Changing a nanobody against a YlxR domain-containing protein

The starting design is a 118-residue nanobody (VHH) modelled against a largely helical surface of a YlxR domain-containing protein from unclassified Candidatus Arthromitus. All structures here are computed, and each verdict on binding comes from a prediction of the interface, not from an experiment.

Target sequence, possibly a single domain: MKAKGILIRKCIGCNERKNKNELIRICRTTSNSVEIDLTYKMEGRGAYICNNNLTCLNDSIKFNKISRALKVEIPSEIVTELQKRIDKF

Starting design: QVQLVESGGGLVQPGGSLRLSCVASGFTSSNYFSNWFRQAPGKEREFVAGVIVVVNFTYYADSVKGRFTVSRDDAKNTVYLQMNSLKPEDTGVYYCKRYEVSTRESLWGQGTQVTVSS

Predicted complex (target, then binder):
């Protein structure tokens, strides 16, 4: 069983290594659109952020980490969706 | 004591406007999220609009985009929700929520009632 390393990614906000199910994947697709990848398998450049910590989102936006990781400006719609998914009550 | 207090709700006719206020007291952080939520009777609380203060980035639910605007008065430690072109489906209790980045803690206000009806 060799799945553990495949399941672990680093959150770009806090730099901690976490299981993929604790992270949201943001993907720049091969057509250069930016999407939230619920499957973790979309083709394209990916970045990961904690799914339960708005401080990770804050720091990622403050220091432009998502745009730098994806090499594209993140659309405001994606920021809105990230906030909504992380700030559940 | 740190608290959030919403005000500005009321009864308004369809097409009307209201401005809600969320006043934070006992608290002076400059690095927070401030979000508005609403809850209609029998429904779950839903996101309306908000701001990421550190970069002054505002964001809106699709149902209110173009009609509602978030703004701030930092001197009064107040976040506003300007609601224009109100519809009956905007009826509900409106809550402000503040997420404190440094402590990772959230604080809710008590809510203010907005009723859009003829």

Residues are numbered sequentially along each chain, without an antibody numbering scheme. In the binder's CDR1, Phe33 lies against target Leu54, Leu57, Asn58 and Gln83, and Asn35 hydrogen-bonds to target Asp87. CDR2 covers target Ile61, Lys62, Ser76, Val79, Thr80 and Gln83. In CDR3, Lys97 forms a salt bridge with target Asp87, while Tyr99 and Val101 meet the stretch from target Asn53 to Asn58. Framework aromatics touch target Lys84 and Phe89. Each variant is made from the best design so far and compared with it, and changes always refer to the binder.

What does N35Q+I52F+Y99A do to the starting design?

Prediction: Computed binding goes down sharply. Before the changes, binder Asn35 hydrogen-bonds to target Asp87, Ile52 only grazes the target, and Tyr99 hydrogen-bonds to target Asn53 and Thr55. Alanine cannot make those side-chain bonds, but the variant has no reliable pose, and the loss cannot be assigned to any one change.

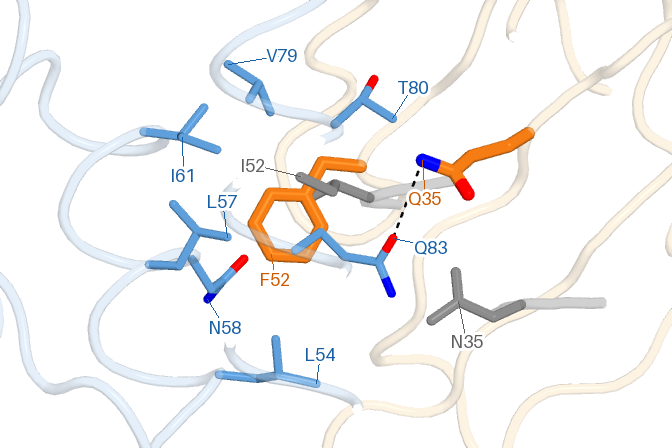
I52F and N35Q near target Leu57, Asn58, Ile61 and Gln83, with old side chains in gray, new ones in orange and target residues in blue. Throughout, dashed lines are the polar contacts of just the one model drawn; the discussion ignores those that don't recur across predictions.

How does F57Y affect the starting design?

Prediction: The variant is predicted to bind far more weakly. Binder Phe57 rests against target Ser76 and Val79, and tyrosine adds only a hydroxyl. That group may be hard to accommodate in this arrangement, though the model is too uncertain to show why.

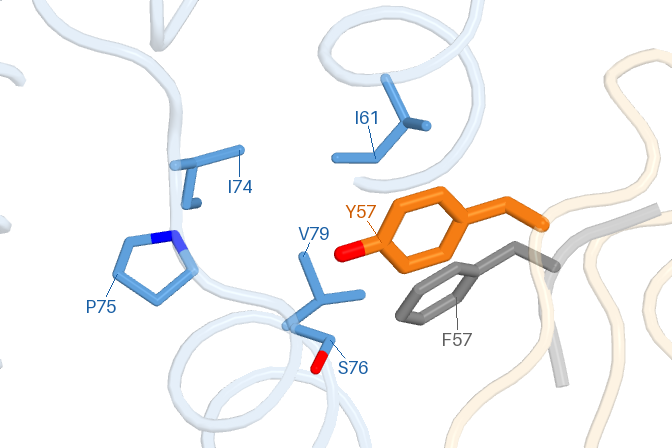
F57Y near target Ile61, Ser76 and Val79.

What happens with I52F alone?

Prediction: The modelled interface deteriorates badly. Binder Ile52 sits at the edge of contact with target Asn58, Ile61 and Val79, so a larger side chain might seem to fit. Yet no dependable pose emerges, perhaps because the ring lacks room among its present neighbours.

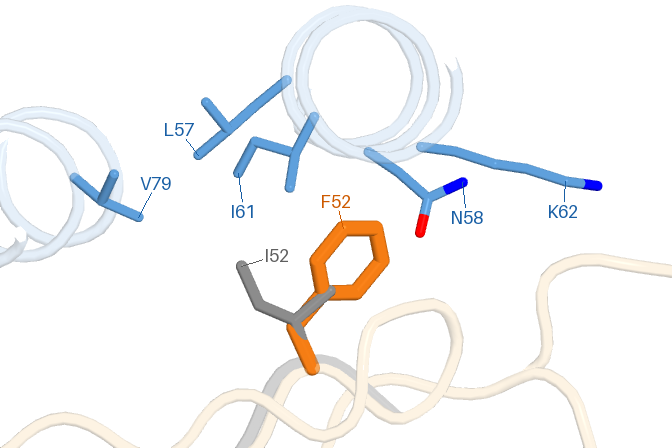
I52F laid onto the earlier design's pose, near target Leu57, Asn58, Ile61 and Val79.

How does I52S+V54Q+Y59D fare?

Prediction: Computed binding falls steeply. Binder Val54 and Tyr59 previously lie against target Lys62 and against Thr80 and Gln83, respectively, and the variant cannot be placed with confidence. All three changes make CDR2 more polar, which may suit this partly hydrophobic surface poorly, but their effects cannot be separated.

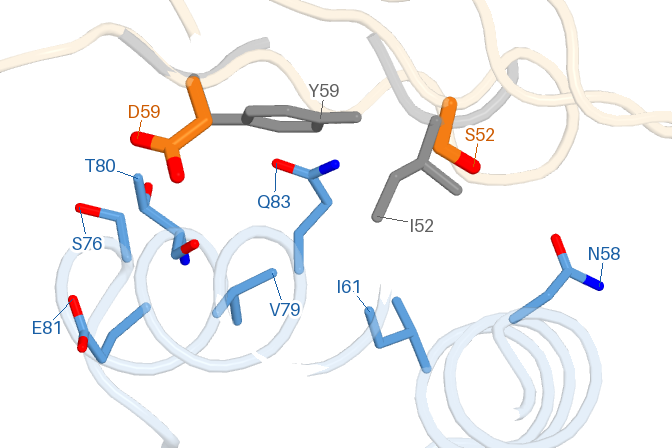
Y59D and I52S laid onto the earlier design's pose, near target Ile61, Val79, Thr80 and Gln83.

What follows from reversing a CDR3 charge with R104E?

Prediction: The variant is expected to bind more weakly. Binder Arg104 only brushes target Asn53 and Thr55, whereas Glu104 settles against Thr55, and binder Asn31 gains a hydrogen bond to target Asn58. These added contacts do not explain the decline, and the starting design stays in place.

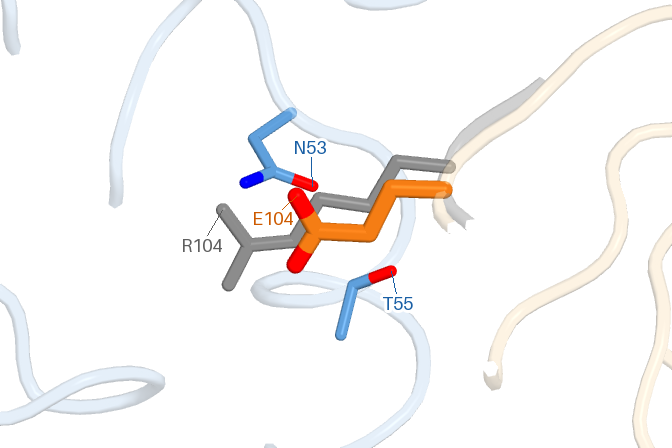
R104E beside target Asn53 and Thr55.

What is the effect of N31D+F33I+I52F?

Prediction: The modelled interface improves, and this becomes the best design so far. Binder Asn31 hardly reaches target Asn58, but Asp31 hydrogen-bonds to it and forms a salt bridge with Lys62. Ile33 keeps only the Asn58 contact of the former phenylalanine, while Phe52 now fits against target Leu57, Asn58, Ile61 and Val79. Nearby, binder Phe57 gains contact with target Ile61, Val55 shifts from Ile61 to Lys62, Phe47 shifts from Lys84 to Thr80, and Asn35 loses its bond to Asp87.

Since I52F alone is so unfavorable, its companions evidently matter. One plausible reading is that shrinking residue 33 frees room for the ring at 52, although the new salt bridge could also contribute. All three changes are carried forward.

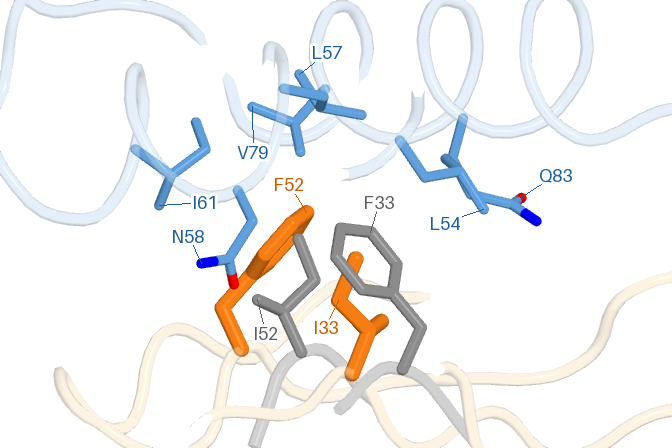
F33I and I52F near target Leu54, Leu57, Asn58, Ile61 and Val79.

What does F57Y do in this background?

Prediction: Computed binding goes up, and the change is kept in the best design so far. Binder Tyr57 touches target Ile61 and Val79 just as Phe57 does, and binder Phe47 regains contact with target Lys84. The hydroxyl shows no hydrogen bond to the target, so the contacts explain little. The contrast with the earlier F57Y suggests that the effect depends on the surrounding residues, which now place the ring against Ile61.

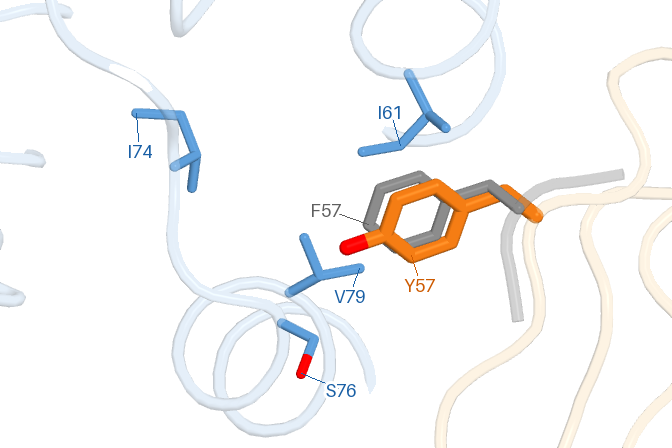
F57Y near target Ile61, Ile74, Ser76 and Val79.

How does the design respond to Y99S?

Prediction: Binding is predicted to be far weaker. Binder Tyr99 lies against target Leu54 and Thr55 and hydrogen-bonds to Asn53 and Thr55, including the latter's backbone. Serine keeps a hydroxyl but probably lacks the reach and surface for this role, and the model finds no convincing placement.

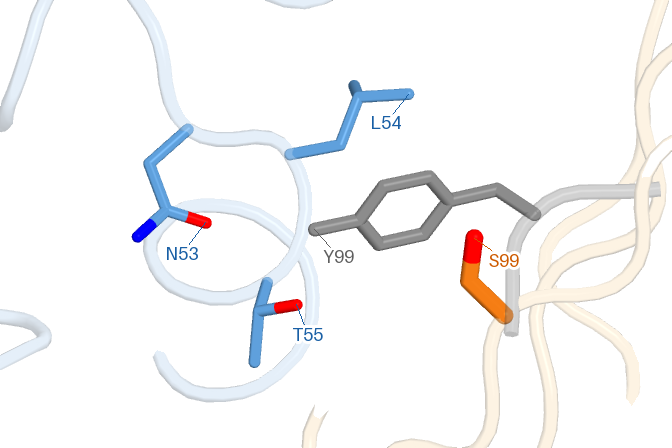
Y99S beside target Asn53, Leu54 and Thr55.

Does E105R make a difference?

Prediction: Computed binding is essentially unchanged. Neither glutamate nor arginine at binder position 105 keeps a steady contact with the target, which probably explains why the charge reversal matters so little. The change is not carried forward.

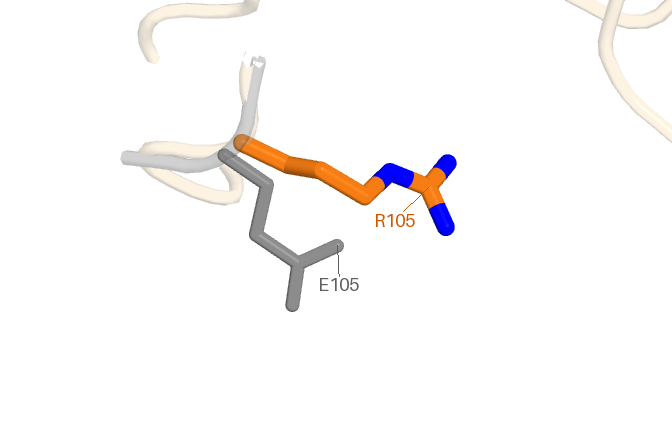
E105R, with no target residue close enough to be drawn.

What about Y99N?

Prediction: The modelled interface deteriorates severely. Asparagine can donate and accept hydrogen bonds, but it is much shorter than tyrosine and has no ring to lay against target Leu54 and Thr55. With no trustworthy pose for this variant either, polarity alone appears insufficient at binder position 99.

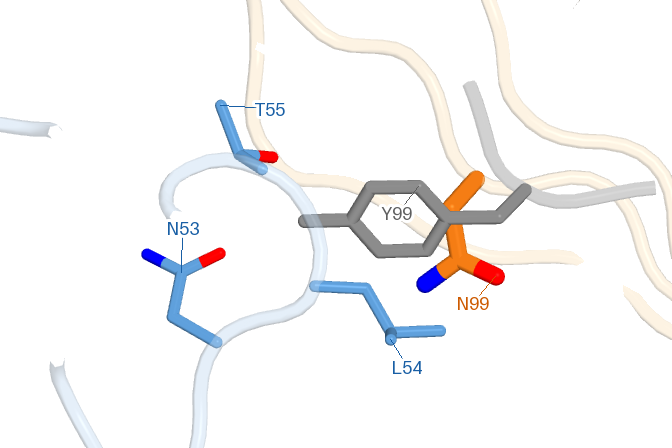
Y99N beside target Asn53, Leu54 and Thr55.

What comes of Y32H+Y59S+Y99Q?

Prediction: Computed binding drops a long way. Binder Gln99 hydrogen-bonds to target Asn53 and the Leu54 backbone and touches Thr55, but lacks tyrosine's bonds to Thr55 and its packing against Leu54. Ser59 still touches target Thr80 and hydrogen-bonds to Gln83, while His32 loses a marginal contact with Asn58. Binder Asp31 loses both its hydrogen bond and its salt bridge, although Asn35 gains bonds to target Gln83 and Asp87. The result fits a need for Tyr99 without isolating it.

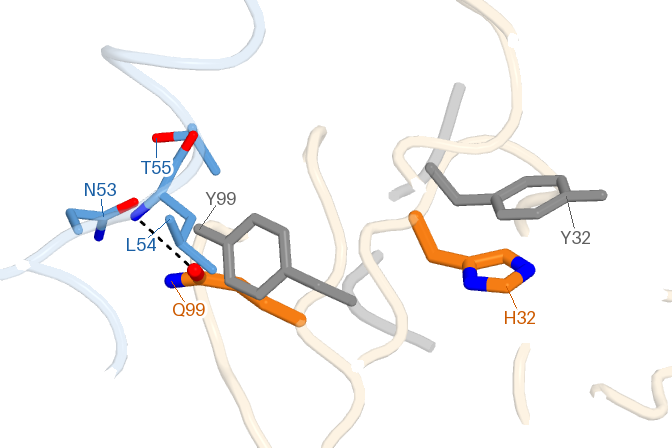
Y99Q and Y32H, with target Asn53, Leu54 and Thr55.

Where does Y32F+N35K+Y57A leave the design?

Prediction: It is predicted to bind much more weakly. Binder Lys35 forms a salt bridge with target Asp87, which Asn35 scarcely touches. However, Ala57 gives up the tyrosine's contacts with target Ile61 and Val79, Phe32 has no steady contact, and binder Phe47 leaves target Thr80 and Lys84. The lost packing may outweigh the new charge pair, though no single change can be blamed.

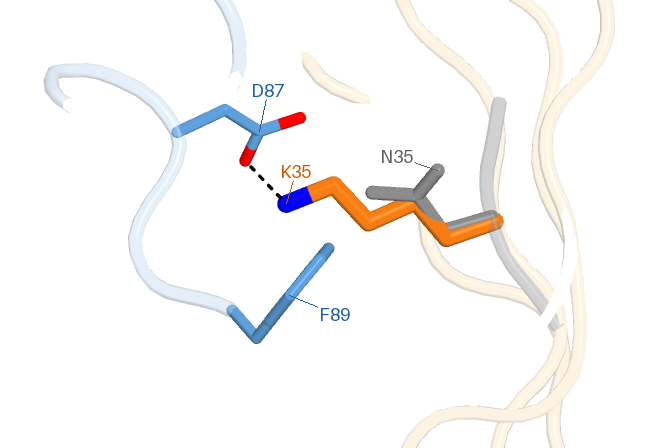
N35K near target Asp87 and Phe89, with the old binder laid onto the new pose.

How does Y59Q compare?

Prediction: The modelled interface is about as good as before. Binder Tyr59 rests against target Thr80 and Gln83, whereas Gln59 hydrogen-bonds to Thr80. Binder Asn35 gains a bond to target Gln83, and Phe47 exchanges Gln83 for Phe89. Polar contacts seem able to substitute for the ring on this polar patch, but with no gain, Tyr59 stays.

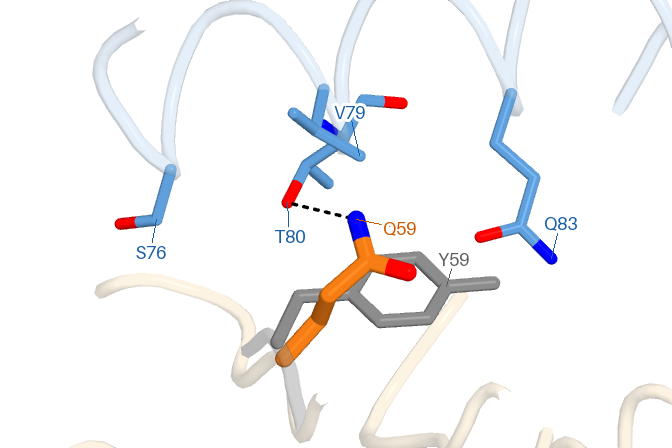
Y59Q near target Val79, Thr80 and Gln83.

And Y59W at the same position?

Prediction: Computed binding goes down. Binder Trp59 keeps the contacts with target Thr80 and Gln83, reaches Val79 and hydrogen-bonds to Thr80, and Asn35 again bonds to Gln83. Meanwhile, binder Phe47 loses target Gln83 and Lys84, and Val101 loses its backbone hydrogen bond to Thr55. The bulkier ring may gain local contact at the cost of shifting the binder elsewhere.

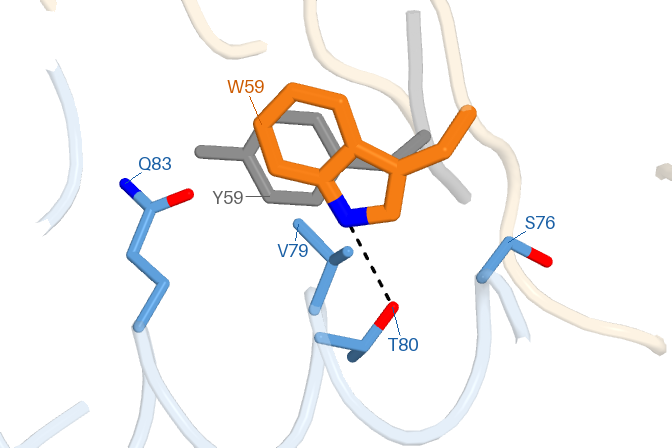
Y59W near target Val79, Thr80 and Gln83.

What does I33M do?

Prediction: Expected binding stays about level. Binder Met33 keeps isoleucine's contact with target Asn58 and also reaches Leu54. Either aliphatic side chain appears to fit, but the extra contact brings no clear benefit, so Ile33 remains.

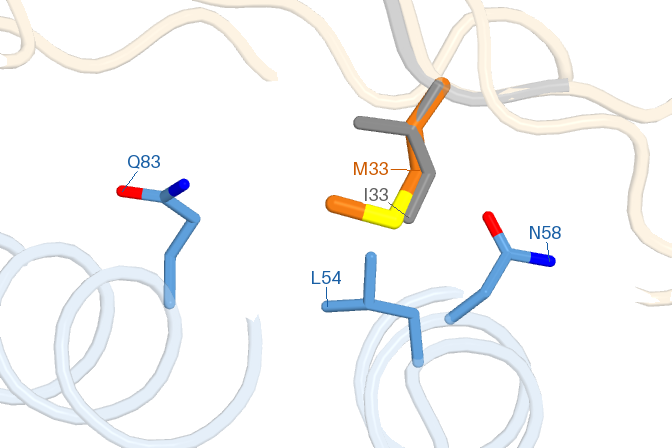
I33M near target Leu54, Asn58 and Gln83.

How does D31N+N35T+Y57N turn out?

Prediction: The variant is predicted to bind more weakly. Binder Asn31 loses aspartate's salt bridge to target Lys62 and its hydrogen bond to Asn58. Asn57 trades packing against target Ile61 and Val79 for a bond to Gln83, and binder Phe52 also leaves Val79. Thr35 gains a bond to target Asp87, and binder Lys97 one to the Lys88 backbone. These polar gains apparently fail to offset the losses, but the changes are not tested separately.

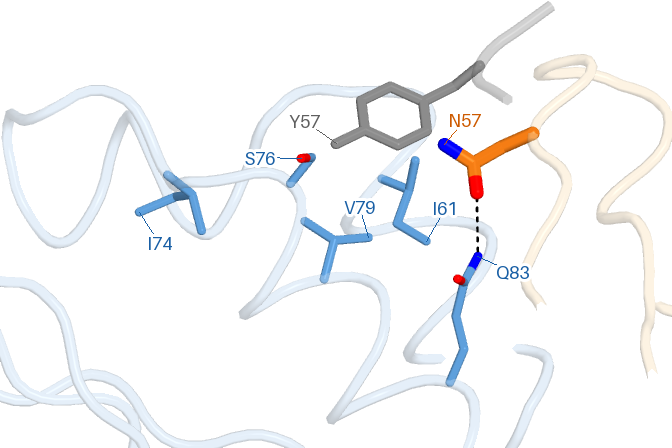
Y57N near target Ile61, Val79 and Gln83.

What is the result of V55L?

Prediction: The modelled interface deteriorates greatly. Binder Val55 touches target Lys62, and Leu55 keeps that contact while adding Ile61, so the contacts do not account for the loss. The longer, differently branched side chain might disturb the CDR2 loop, but that is conjecture.

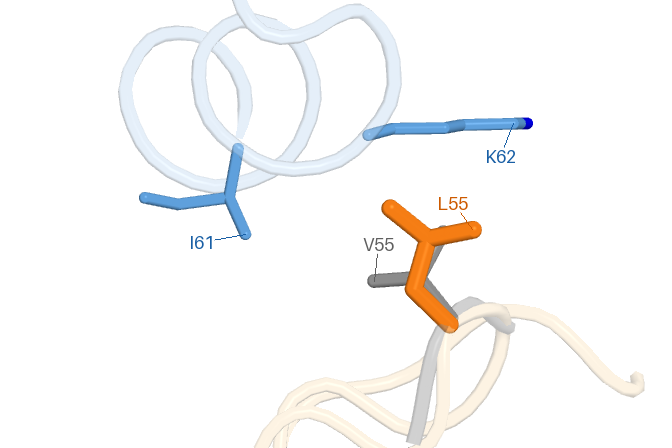
V55L beside target Ile61 and Lys62.

The best design overall carries N31D+F33I+I52F+F57Y. It is predicted to bind far more tightly than the starting design, and its interface is modelled with confidence.

Final design: QVQLVESGGGLVQPGGSLRLSCVASGFTSSDYISNWFRQAPGKEREFVAGVFVVVNYTYYADSVKGRFTVSRDDAKNTVYLQMNSLKPEDTGVYYCKRYEVSTRESLWGQGTQVTVSS

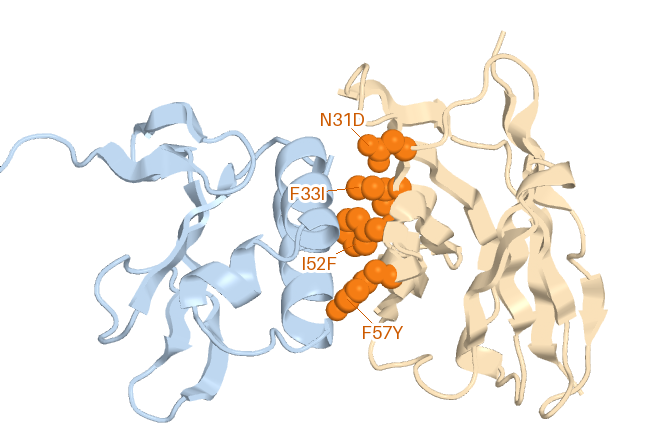
The whole final complex, with the target in pale blue, the binder in pale orange and side chains that differ from the start as orange spheres.

The predictions favor a binder that covers target Leu57, Ile61 and Val79 with aromatic rings, here Phe52 and Tyr57. Both help only in context: each is strongly unfavorable alone in the starting design, and they succeed alongside Asp31 and a smaller residue at 33, where isoleucine and methionine fare alike. The clearest preference is for binder Tyr99, whose ring and hydrogen bonds engage target Asn53, Leu54 and Thr55, with Val101 and Arg104 alongside. Around this core, the best model pairs binder Asp31 with target Lys62 and binder Lys97 with target Asp87, and sets Phe47 against target Thr80, Gln83 and Lys84.

Binder position 59 accepts tyrosine or glutamine, and 105 tolerates either charge. The predictions argue against smaller residues at 99, leucine in place of Val55, tryptophan at 59 and, at least in the starting design, glutamate at 104. Variants that remove the ring at 57 also fare worse, though always with other changes. An added contact is not enough on this target, and each change is best judged together with its neighbours.